Designing an antibody Fv against a Bacillota post-transcriptional regulator

Let's begin with a tryptophan. It sits on a helix of our target, a post-transcriptional regulator from Bacillota, in a site it shares with tyrosines, lysine and arginines. Every structure and every change in binding we discuss comes from computation, with nothing measured.

Here is the target: MGKDYSMNQSTFDFIIEYEKDIASGKLVTVDELIKLFEKSRYYNAIIKTYAKTPHSSIWYALKRSGNWERVKPGLYQRT

And here is our starting Fv: VH: EVQLEESGGGLVTPGGSLRLSCAASGYTFSSYHMSWVRQTPEKRLEWVAFITHNSDYKSYPDTVKGRFTISRDDAKNTLYLQMSSLQSEDTAMYYCTREEEDSGNYWGRGTTLTVSS VL: QAVVTQESALTTSPGETVTLTCRSSTGAVAEDDHANWVQEKPDHLFTGLIGATSSRSAGVPVRFSGSLIGGKAALTITGAQTEDEAIYFCALDYLKYIVFGGGTKLTVL

The two are predicted to dock like this:
């Protein structure tokens, strides 16, 4: 995409997989999502070379999915 | 370098339809999300449409939802905005933007839509 | 929905430091509001300066910086120049909708 495939695509693939098992109405924080991403198979050796946390990429993944609402900064709800 | 050029604006009566185009060059078009933003005669900026790089997600504000459709043709490096049921409040200068994750967006030159009876 | 508020006008002088602010009606501006700053010059020339709160676009002078200050998004011009006279808009992204501020007219005298 505008960035290389690794971070943006990895976070999107993670969110699409994660949300399949999340019931409508469930609340999750961005910090929680980042921690789960960093434990997932999508956080591979190439992604780990990034100096920044994946906060911006996770945010874009949530937006791109279309299945989340922001309740307040840092807190998201599965729709 | 990166260039975005809007076209297709004009004068339309209320209830009419019009399609805007945005020709993109200087980058890999299919790699970027895109948006349409308009500036009203009162000089306010309003977001009007968003589309992902692969068209798998589109979004609109309630003010245009159901009347405006964003689309893209990656083979032609062109972004579109199909507008129908146009109202006087849709009068504005329309810009396409290339969405950036970690910088300010790129903006086109704009094309003017006037909805008037 | 949310209202984004900016100073309507600010005046500065060449060489001075000036800060423009961007406030959200929903509360303190945070990183995931993804503050963007856009410069408008005559005639309808829009240039994206900063995205994701603080990330400067390529080719934008380093005198432009973005930050969060006191619960607001801020654009700081360190050493303003006469060509910086323009209208500056901020935008906040609330995930499903984006809201622009009313713009700040910066005059450099």
């Amino acid at each position: 995409m505008g960035k290389d495939y690794s971070m943006n695509q990895s976070t999107f693939d993670f969110i699409i997989e994660y949300e399949k098992d999340i019931a409508s109405g469930k609340l999750v924080t961005v910090d929680e999502l980042i921690k789960l991403f960093e434990k997932s198979r999508y956080y591979n050796a190439i992604i780990k070379t990034y100096a920044k946390t994946p906060h911006s990429s996770i945010w874009y993944a949530l937006k791109r999915s279309g299945n989340w609402e922001r309740v307040k900064p840092g807190l998201y709800q599965r729709t | 370098e990166v260039q975005l050029e809007e076209s297709g604006g004009g004068l339309v009566t209320p209830g009419g339809s019009l399609r805007l185009s945005c020709a993109a060059s200087g980058y890999t078009f299919s790699s970027y999300h895109m948006s349409w933003v308009r500036q009203t005669p009162e000089k306010r900026l309003e977001w009007v449409a968003f589309i992902t790089h692969n068209s798998d997600y589109k979004s609109y504000p309630d003010t245009v939802k159901g009347r405006f459709t964003i689309s893209r043709d990656d083979a032609k490096n062109t972004l579109y905005l199909q507008m129908s049921s146009l109202q006087s409040e849709d009068t504005a200068m329309y810009y396409c933007t290339r969405e950036e994750e970690d910088s300010g967006n790129y903006w086109g030159r704009g094309t003017t839509l006037t909805v008037s009876s | 929905q949310a209202v984004v508020t900016q100073e309507s006008a600010l005046t500065t002088s060449p060489g001075e430091t000036v800060t423009l602010t961007c406030r959200s009606s929903t509360g303190a501006v945070a990183e995931d509001d993804h503050a963007n700053w856009v410069q408008e010059k005559p005639d309808h020339l829009f240039t994206g300066l900063i995205g994701a709160t603080s990330s400067r676009s390529a080719g934008v002078p380093v005198r432009f910086s973005g930050s969060l200050i006191g619960g607001k998004a801020a654009l700081t011009i360190t050493g303003a120049q006469t060509e910086d006279e323009a209208i500056y808009f901020c935008a906040l992204d609330y995930l499903k909708y984006i809201v622009f501020g009313g713009g700040t007219k910066l005059t450099v005298l």

Numbering runs sequentially along each chain. Antibody residues carry VH or VL, and residues without that label belong to the target. We compare each mutant with the reference, the best design so far.

We open with VH S31R + VH D102G + VL Y94F. The aspartate forms a salt bridge with K52, while the serine grazes M1 and the tyrosine grazes R70. Of the two, reference and mutant, the better predicted binder is the reference. The mutant cannot be placed reliably on the target. Losing the bridge may matter, but we cannot separate the three changes.

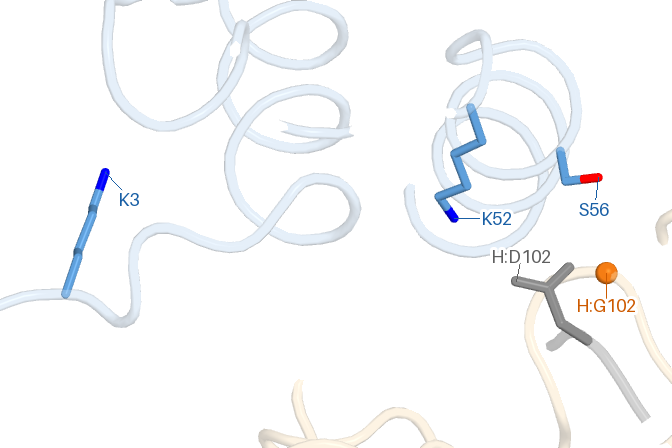
VH D102G is shown with K3, K52 and S56, with the old side chain in gray, the new residue in orange and the target in blue. These views use one predicted model apiece and draw its polar contacts as dashes; the discussion ignores those that don't recur across predictions.

Next is VL E31I + VL H34P + VL K96H. The glutamate brushes H55, the histidine rests against S56, W59 and Y60, and the lysine lies against E69. From what the model says, this combination likely diminishes binding. No dependable structure emerges, so it is only a guess that proline distorts CDR-L1.

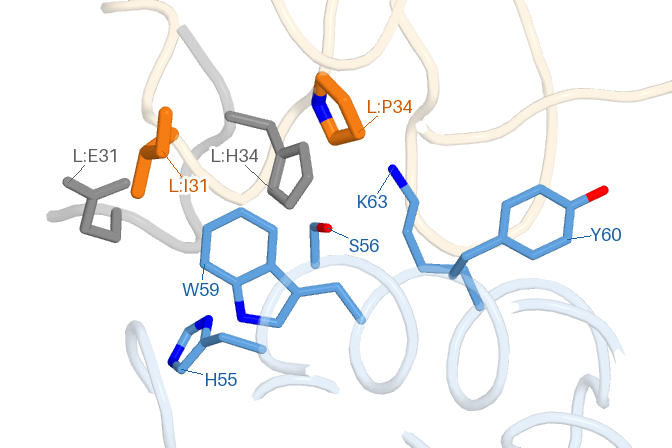
VL H34P + VL E31I is shown near H55, S56, W59 and Y60.

Now take VL L95V, in CDR-L3. The leucine sits in a pocket formed by W59, L62, K63, W68, E69 and Y76. With valine in place, the Fv is expected to bind more loosely. Its position is uncertain, but a shorter side chain that branches near the backbone probably fills this space less well.

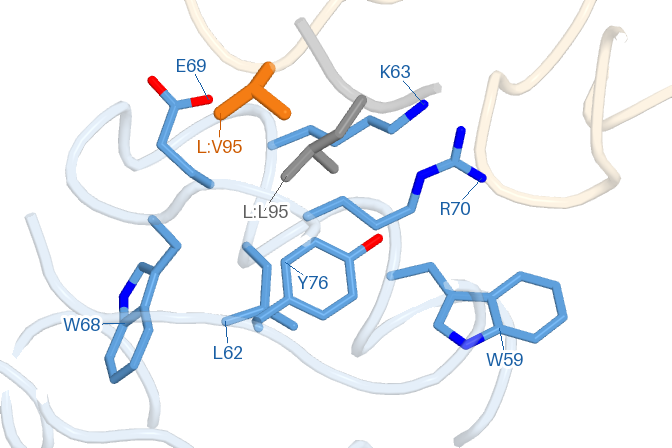
VL L95V is shown among W59, L62, W68 and Y76.

VL L95A trims the same pocket residue to a methyl group. Upon this mutation, the complex is predicted to form less readily. Again we lack a trustworthy structure, though alanine would presumably leave hydrophobic surface uncovered.

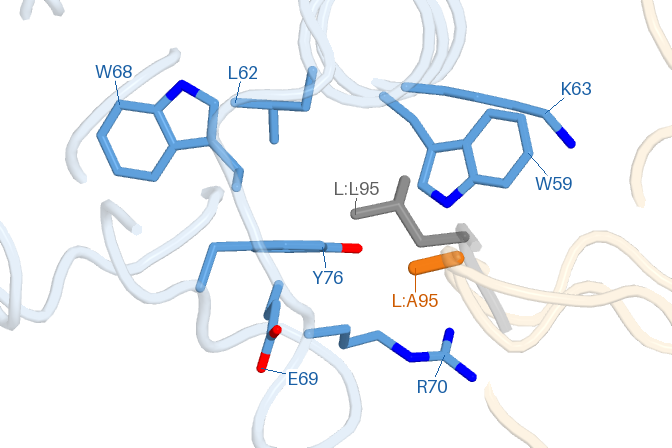
VL L95A, laid onto the reference pose, is shown among W59, L62, W68 and Y76.

VL A30V enlarges a CDR-L1 residue that touches P73. We can flag this one as probably indistinguishable from the reference in predicted binding. Valine touches the same proline and finds no new partner, so we keep the starting design.

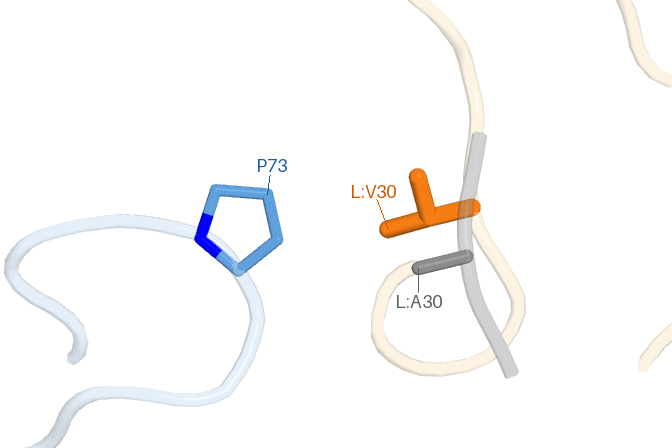
VL A30V is shown beside P73.

In CDR-H2, VH F50Y adds a hydroxyl to a ring lying against K63. Between reference and mutant, the better computed binder is the mutant. The ring keeps its contact, and VL L95 gains a backbone hydrogen bond to K63. Perhaps tyrosine helps settle that lysine between the two chains. We carry VH F50Y forward.

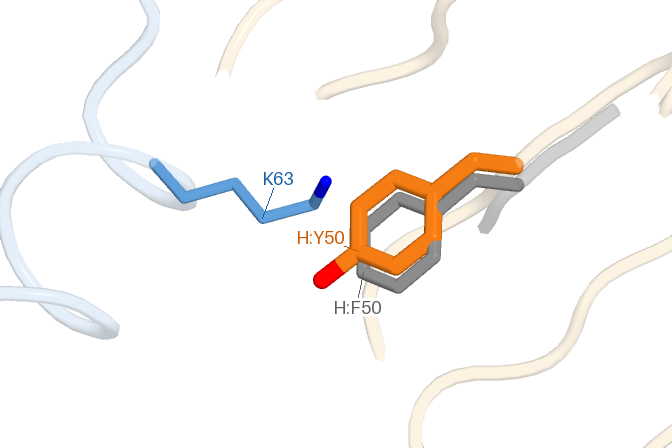
VH F50Y is shown beside K63.

Consider VH D56L + VL D33P + VL Y94D. VH D56 skims F12 and R64, VL D33 forms a salt bridge with R70, and VL Y94 lightly touches that arginine. The model says these mutations likely diminish binding sharply, and it offers no reliable arrangement. The missing bridge and a proline in the loop are both suspects.

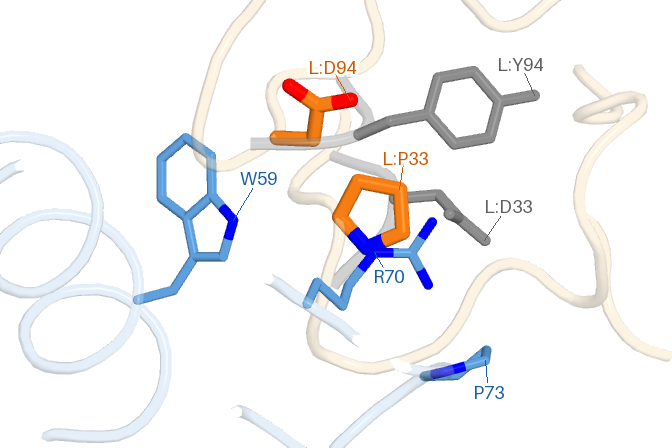
VL D33P + VL Y94D is shown with W59, R70 and P73.

Then comes VH F29I + VH H33D + VH D102E. The phenylalanine has no lasting target contact, the histidine now only grazes R64, and the aspartate pairs with K52. Once these mutations are in, the Fv is predicted to bind far more tightly.

VH I29 still has no steady partner, VH E102 keeps the K52 bridge, and VH D33 forms a salt bridge with R64. VH E101 also pairs with R64, and VL H34 gains a hydrogen bond to Y60. Surrounding an arginine with carboxylates is a plausible explanation, although this mutant cannot assign the credit. All three mutations enter the reference.

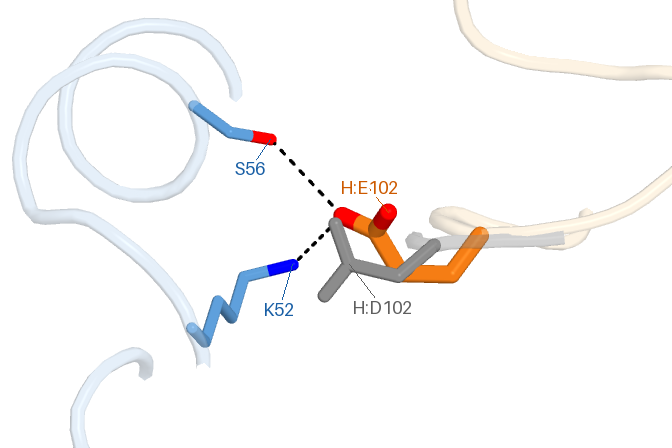
VH D102E is shown with K52 and S56.

VL K96R keeps the charge of a lysine that contacts E69 and hydrogen-bonds to the G66 backbone. With this swap, the modelled complex forms less readily. Arginine stays against E69 but bonds to the W68 backbone instead. Lysine may suit the local geometry better, but other contacts are gained, so the contacts do not fully explain the result.

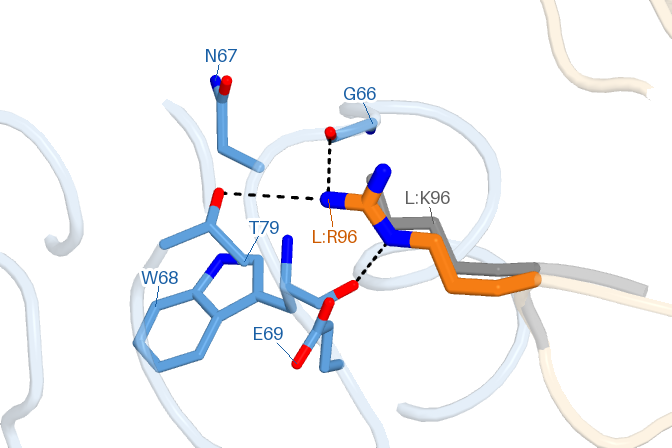
VL K96R is shown with G66, W68 and E69.

VL H34R replaces the histidine that now leans on W59 and Y60 and hydrogen-bonds to the latter. The prediction flags it as probably tighter than the reference. Arginine retains only the W59 contact. Elsewhere, VH S31 makes a backbone-to-backbone hydrogen bond with G2, VH H53 meets M1, and VL D32 hydrogen-bonds to H55. The benefit may therefore be indirect, through a small adjustment across the interface. We keep VL H34R.

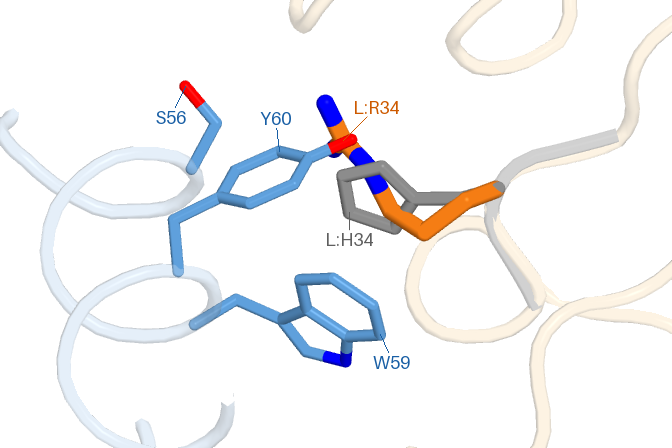
VL H34R is shown with S56, W59 and Y60.

VH D33Y puts a ring where CDR-H1 has its salt bridge with R64. Of the two designs, the reference is expected to bind better. Tyrosine lies against Y60, and VH E101 also loses its R64 bridge, although VH D56 picks one up. This suggests that the acid at VH position 33 contributed to the earlier gain.

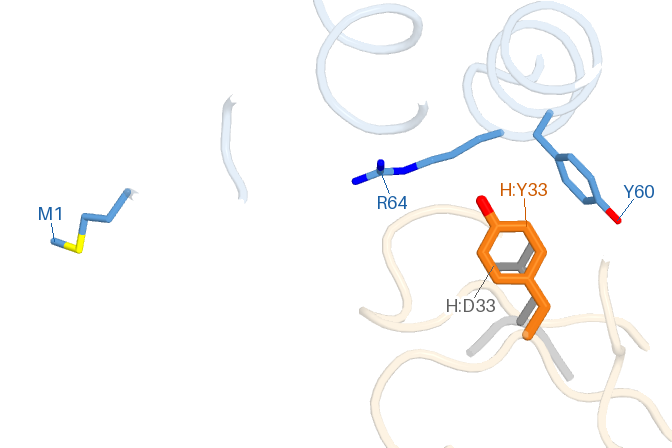
VH D33Y is shown with M1, Y60 and R64.

VL L95Q offers an amide in place of the leucine lodged among W59, L62, W68 and Y76. By the model's account, this likely weakens binding a great deal. Glutamine holds no steady contact, the Fv shifts, and VH T52 leaves R64. Burying a polar group among those hydrophobic residues is probably too costly.

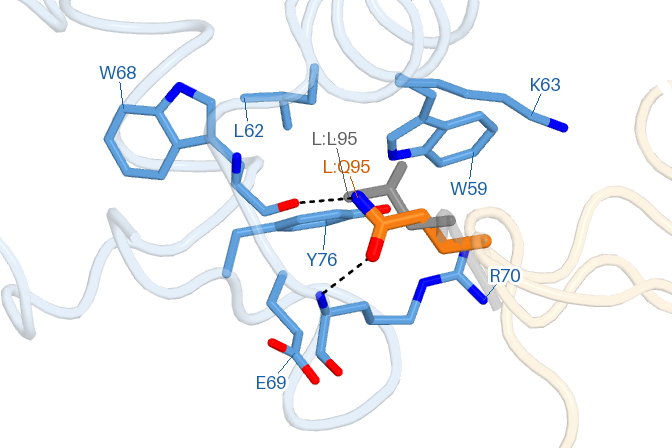
VL L95Q is shown among W59, L62, W68 and Y76.

VH Y57K changes a CDR-H2 ring that covers G66. With lysine there, the Fv is predicted to bind far more loosely. Lysine still touches G66 and adds a hydrogen bond to N67, but the bridge from VH E101 to R64 disappears. A flat ring may suit the exposed glycine backbone better, and positive charge may be unwelcome near K63 and R64.

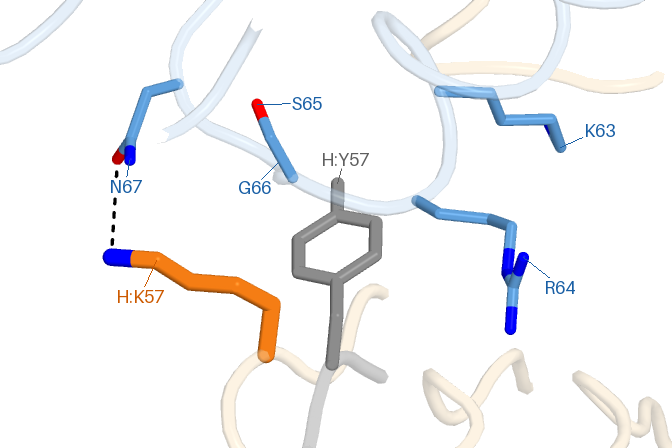
VH Y57K is shown with K63, R64, G66 and N67.

VL K96Y returns us to the lysine that reaches G66 and E69. Upon this mutation, the computed complex forms much less readily. Tyrosine hydrogen-bonds to the backbones of L62, K63 and G66, but it leaves E69, and VH D33 loses its R64 bridge. The new bonds apparently cannot repay what the bulky ring disturbs.

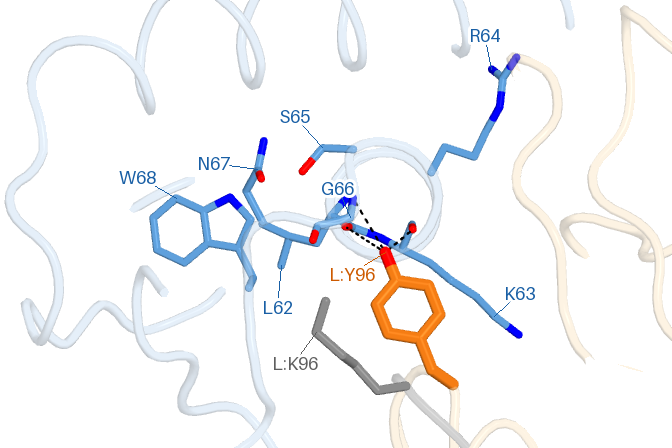
VL K96Y is shown with L62, K63 and G66.

In CDR-H3, VH E101K reverses the charge of a residue that hydrogen-bonds to N8, lies against Y60 and pairs with R64. We flag it as probably looser than the reference in the model. Lysine keeps N8 and Y60 and adds S56 and S57, but it cannot pair with arginine, which is the likely cost.

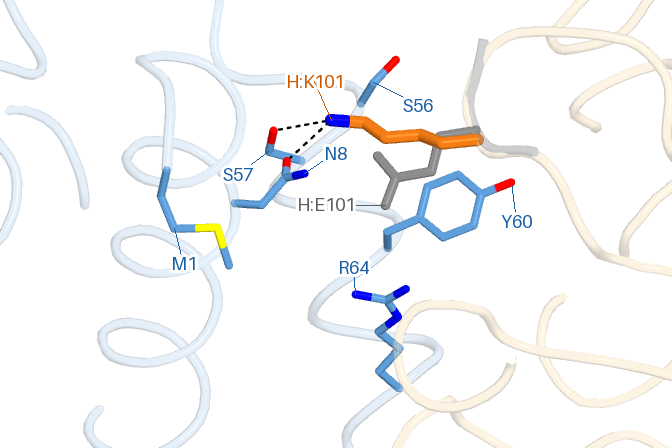
VH E101K is shown with N8, S57, Y60 and R64.

VL L95T puts a small, branched alcohol in place of the pocket leucine. Here the better predicted binder is the reference, by a wide margin. Threonine reaches K63 and Y76 but misses W59, L62, W68 and E69. Taken with valine, alanine and glutamine, this suggests the pocket needs both reach and hydrophobicity.

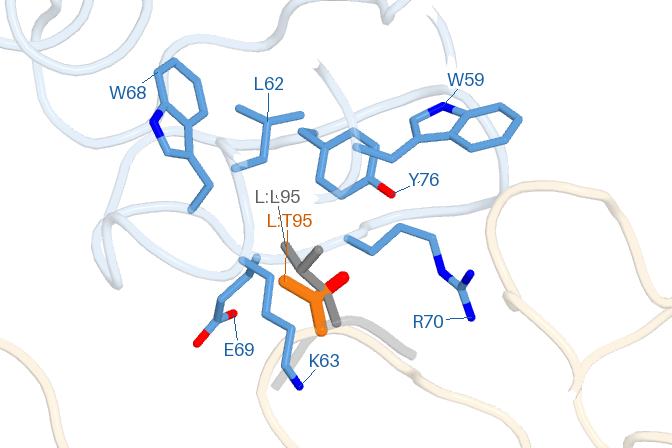
VL L95T is shown among W59, K63, W68 and Y76.

Now consider VH Y57D + VH E102Q + VL D33Q. The tyrosine covers G66, the glutamate at this stage hydrogen-bonds to S56, and the aspartate pairs with R70. From what the model says, the set likely diminishes binding severely. With no credible structure to inspect, we can only suspect the lost ring and salt bridge.

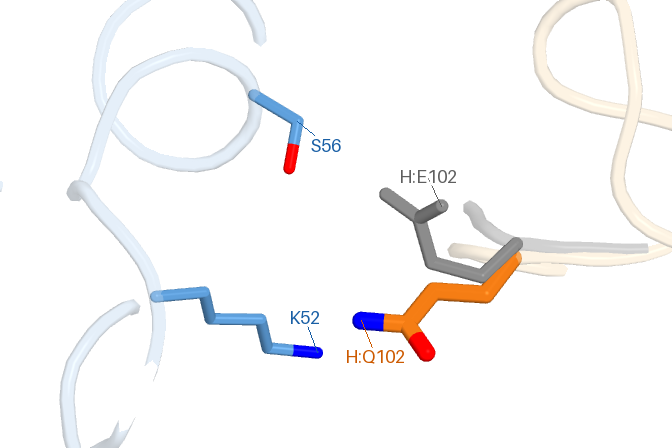
VH E102Q, laid onto the reference pose, is shown with K52 and S56.

VL D33H changes that partner of R70 on its own. Once histidine is in, the Fv is expected to bind much more loosely. Its placement is unresolved, but a mostly neutral ring is a poor substitute for a carboxylate. Every mutant that removes this aspartate fares badly, which points to the R70 bridge.

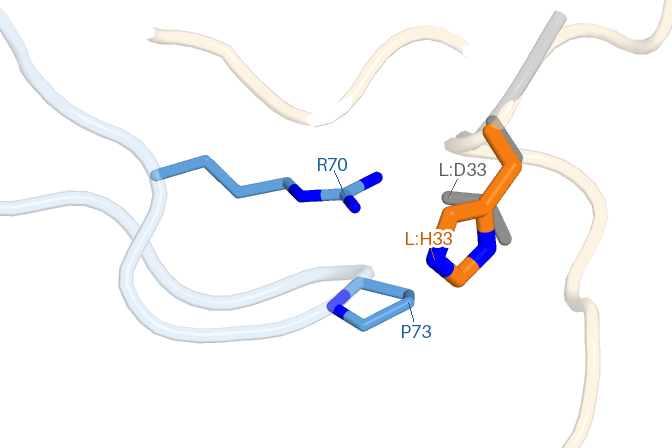
VL D33H, laid onto the reference pose, is shown with R70 and P73.

Our best design overall thus carries VH F29I + VH H33D + VH F50Y + VH D102E + VL H34R. It is predicted to bind far better than the start, with a confidently modelled interface.

Here is its sequence: VH: EVQLEESGGGLVTPGGSLRLSCAASGYTISSYDMSWVRQTPEKRLEWVAYITHNSDYKSYPDTVKGRFTISRDDAKNTLYLQMSSLQSEDTAMYYCTREEEESGNYWGRGTTLTVSS VL: QAVVTQESALTTSPGETVTLTCRSSTGAVAEDDRANWVQEKPDHLFTGLIGATSSRSAGVPVRFSGSLIGGKAALTITGAQTEDEAIYFCALDYLKYIVFGGGTKLTVL

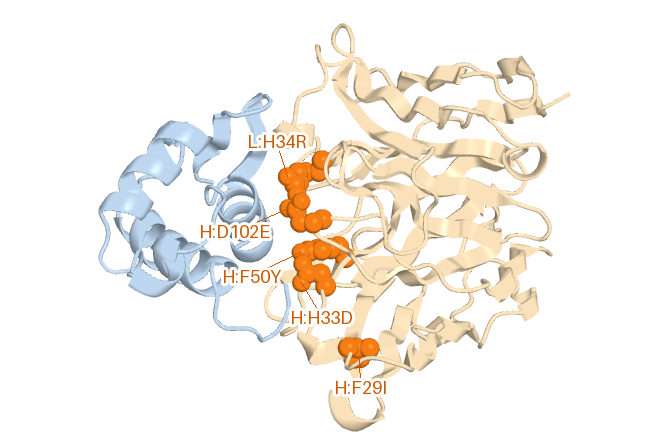
The whole complex is shown with the target in pale blue, the Fv in pale orange and the side chains that differ from the start as orange spheres.

So what does this target want? The predictions favor leucine at VL 95, filling the pocket beside W59, and acids facing the basic residues: VL D33 for R70, and VH D33 and VH E101 for R64. They favor tyrosines at VH 50 and VH 57, against K63 and G66, along with arginine at VL 34 and lysine at VL 96. VL D32, reaching H55, W59 and Y76, and VL D93, paired with K63, also carry the modelled interface, though neither is tested by mutation. VL 30 accepts alanine or valine.

The predictions argue against shortening the pocket leucine or making it polar, against removing or reversing the charges that face the arginines and, more tentatively, against proline in CDR-L1. They also discourage chasing an extra hydrogen bond when it costs a salt bridge to R64.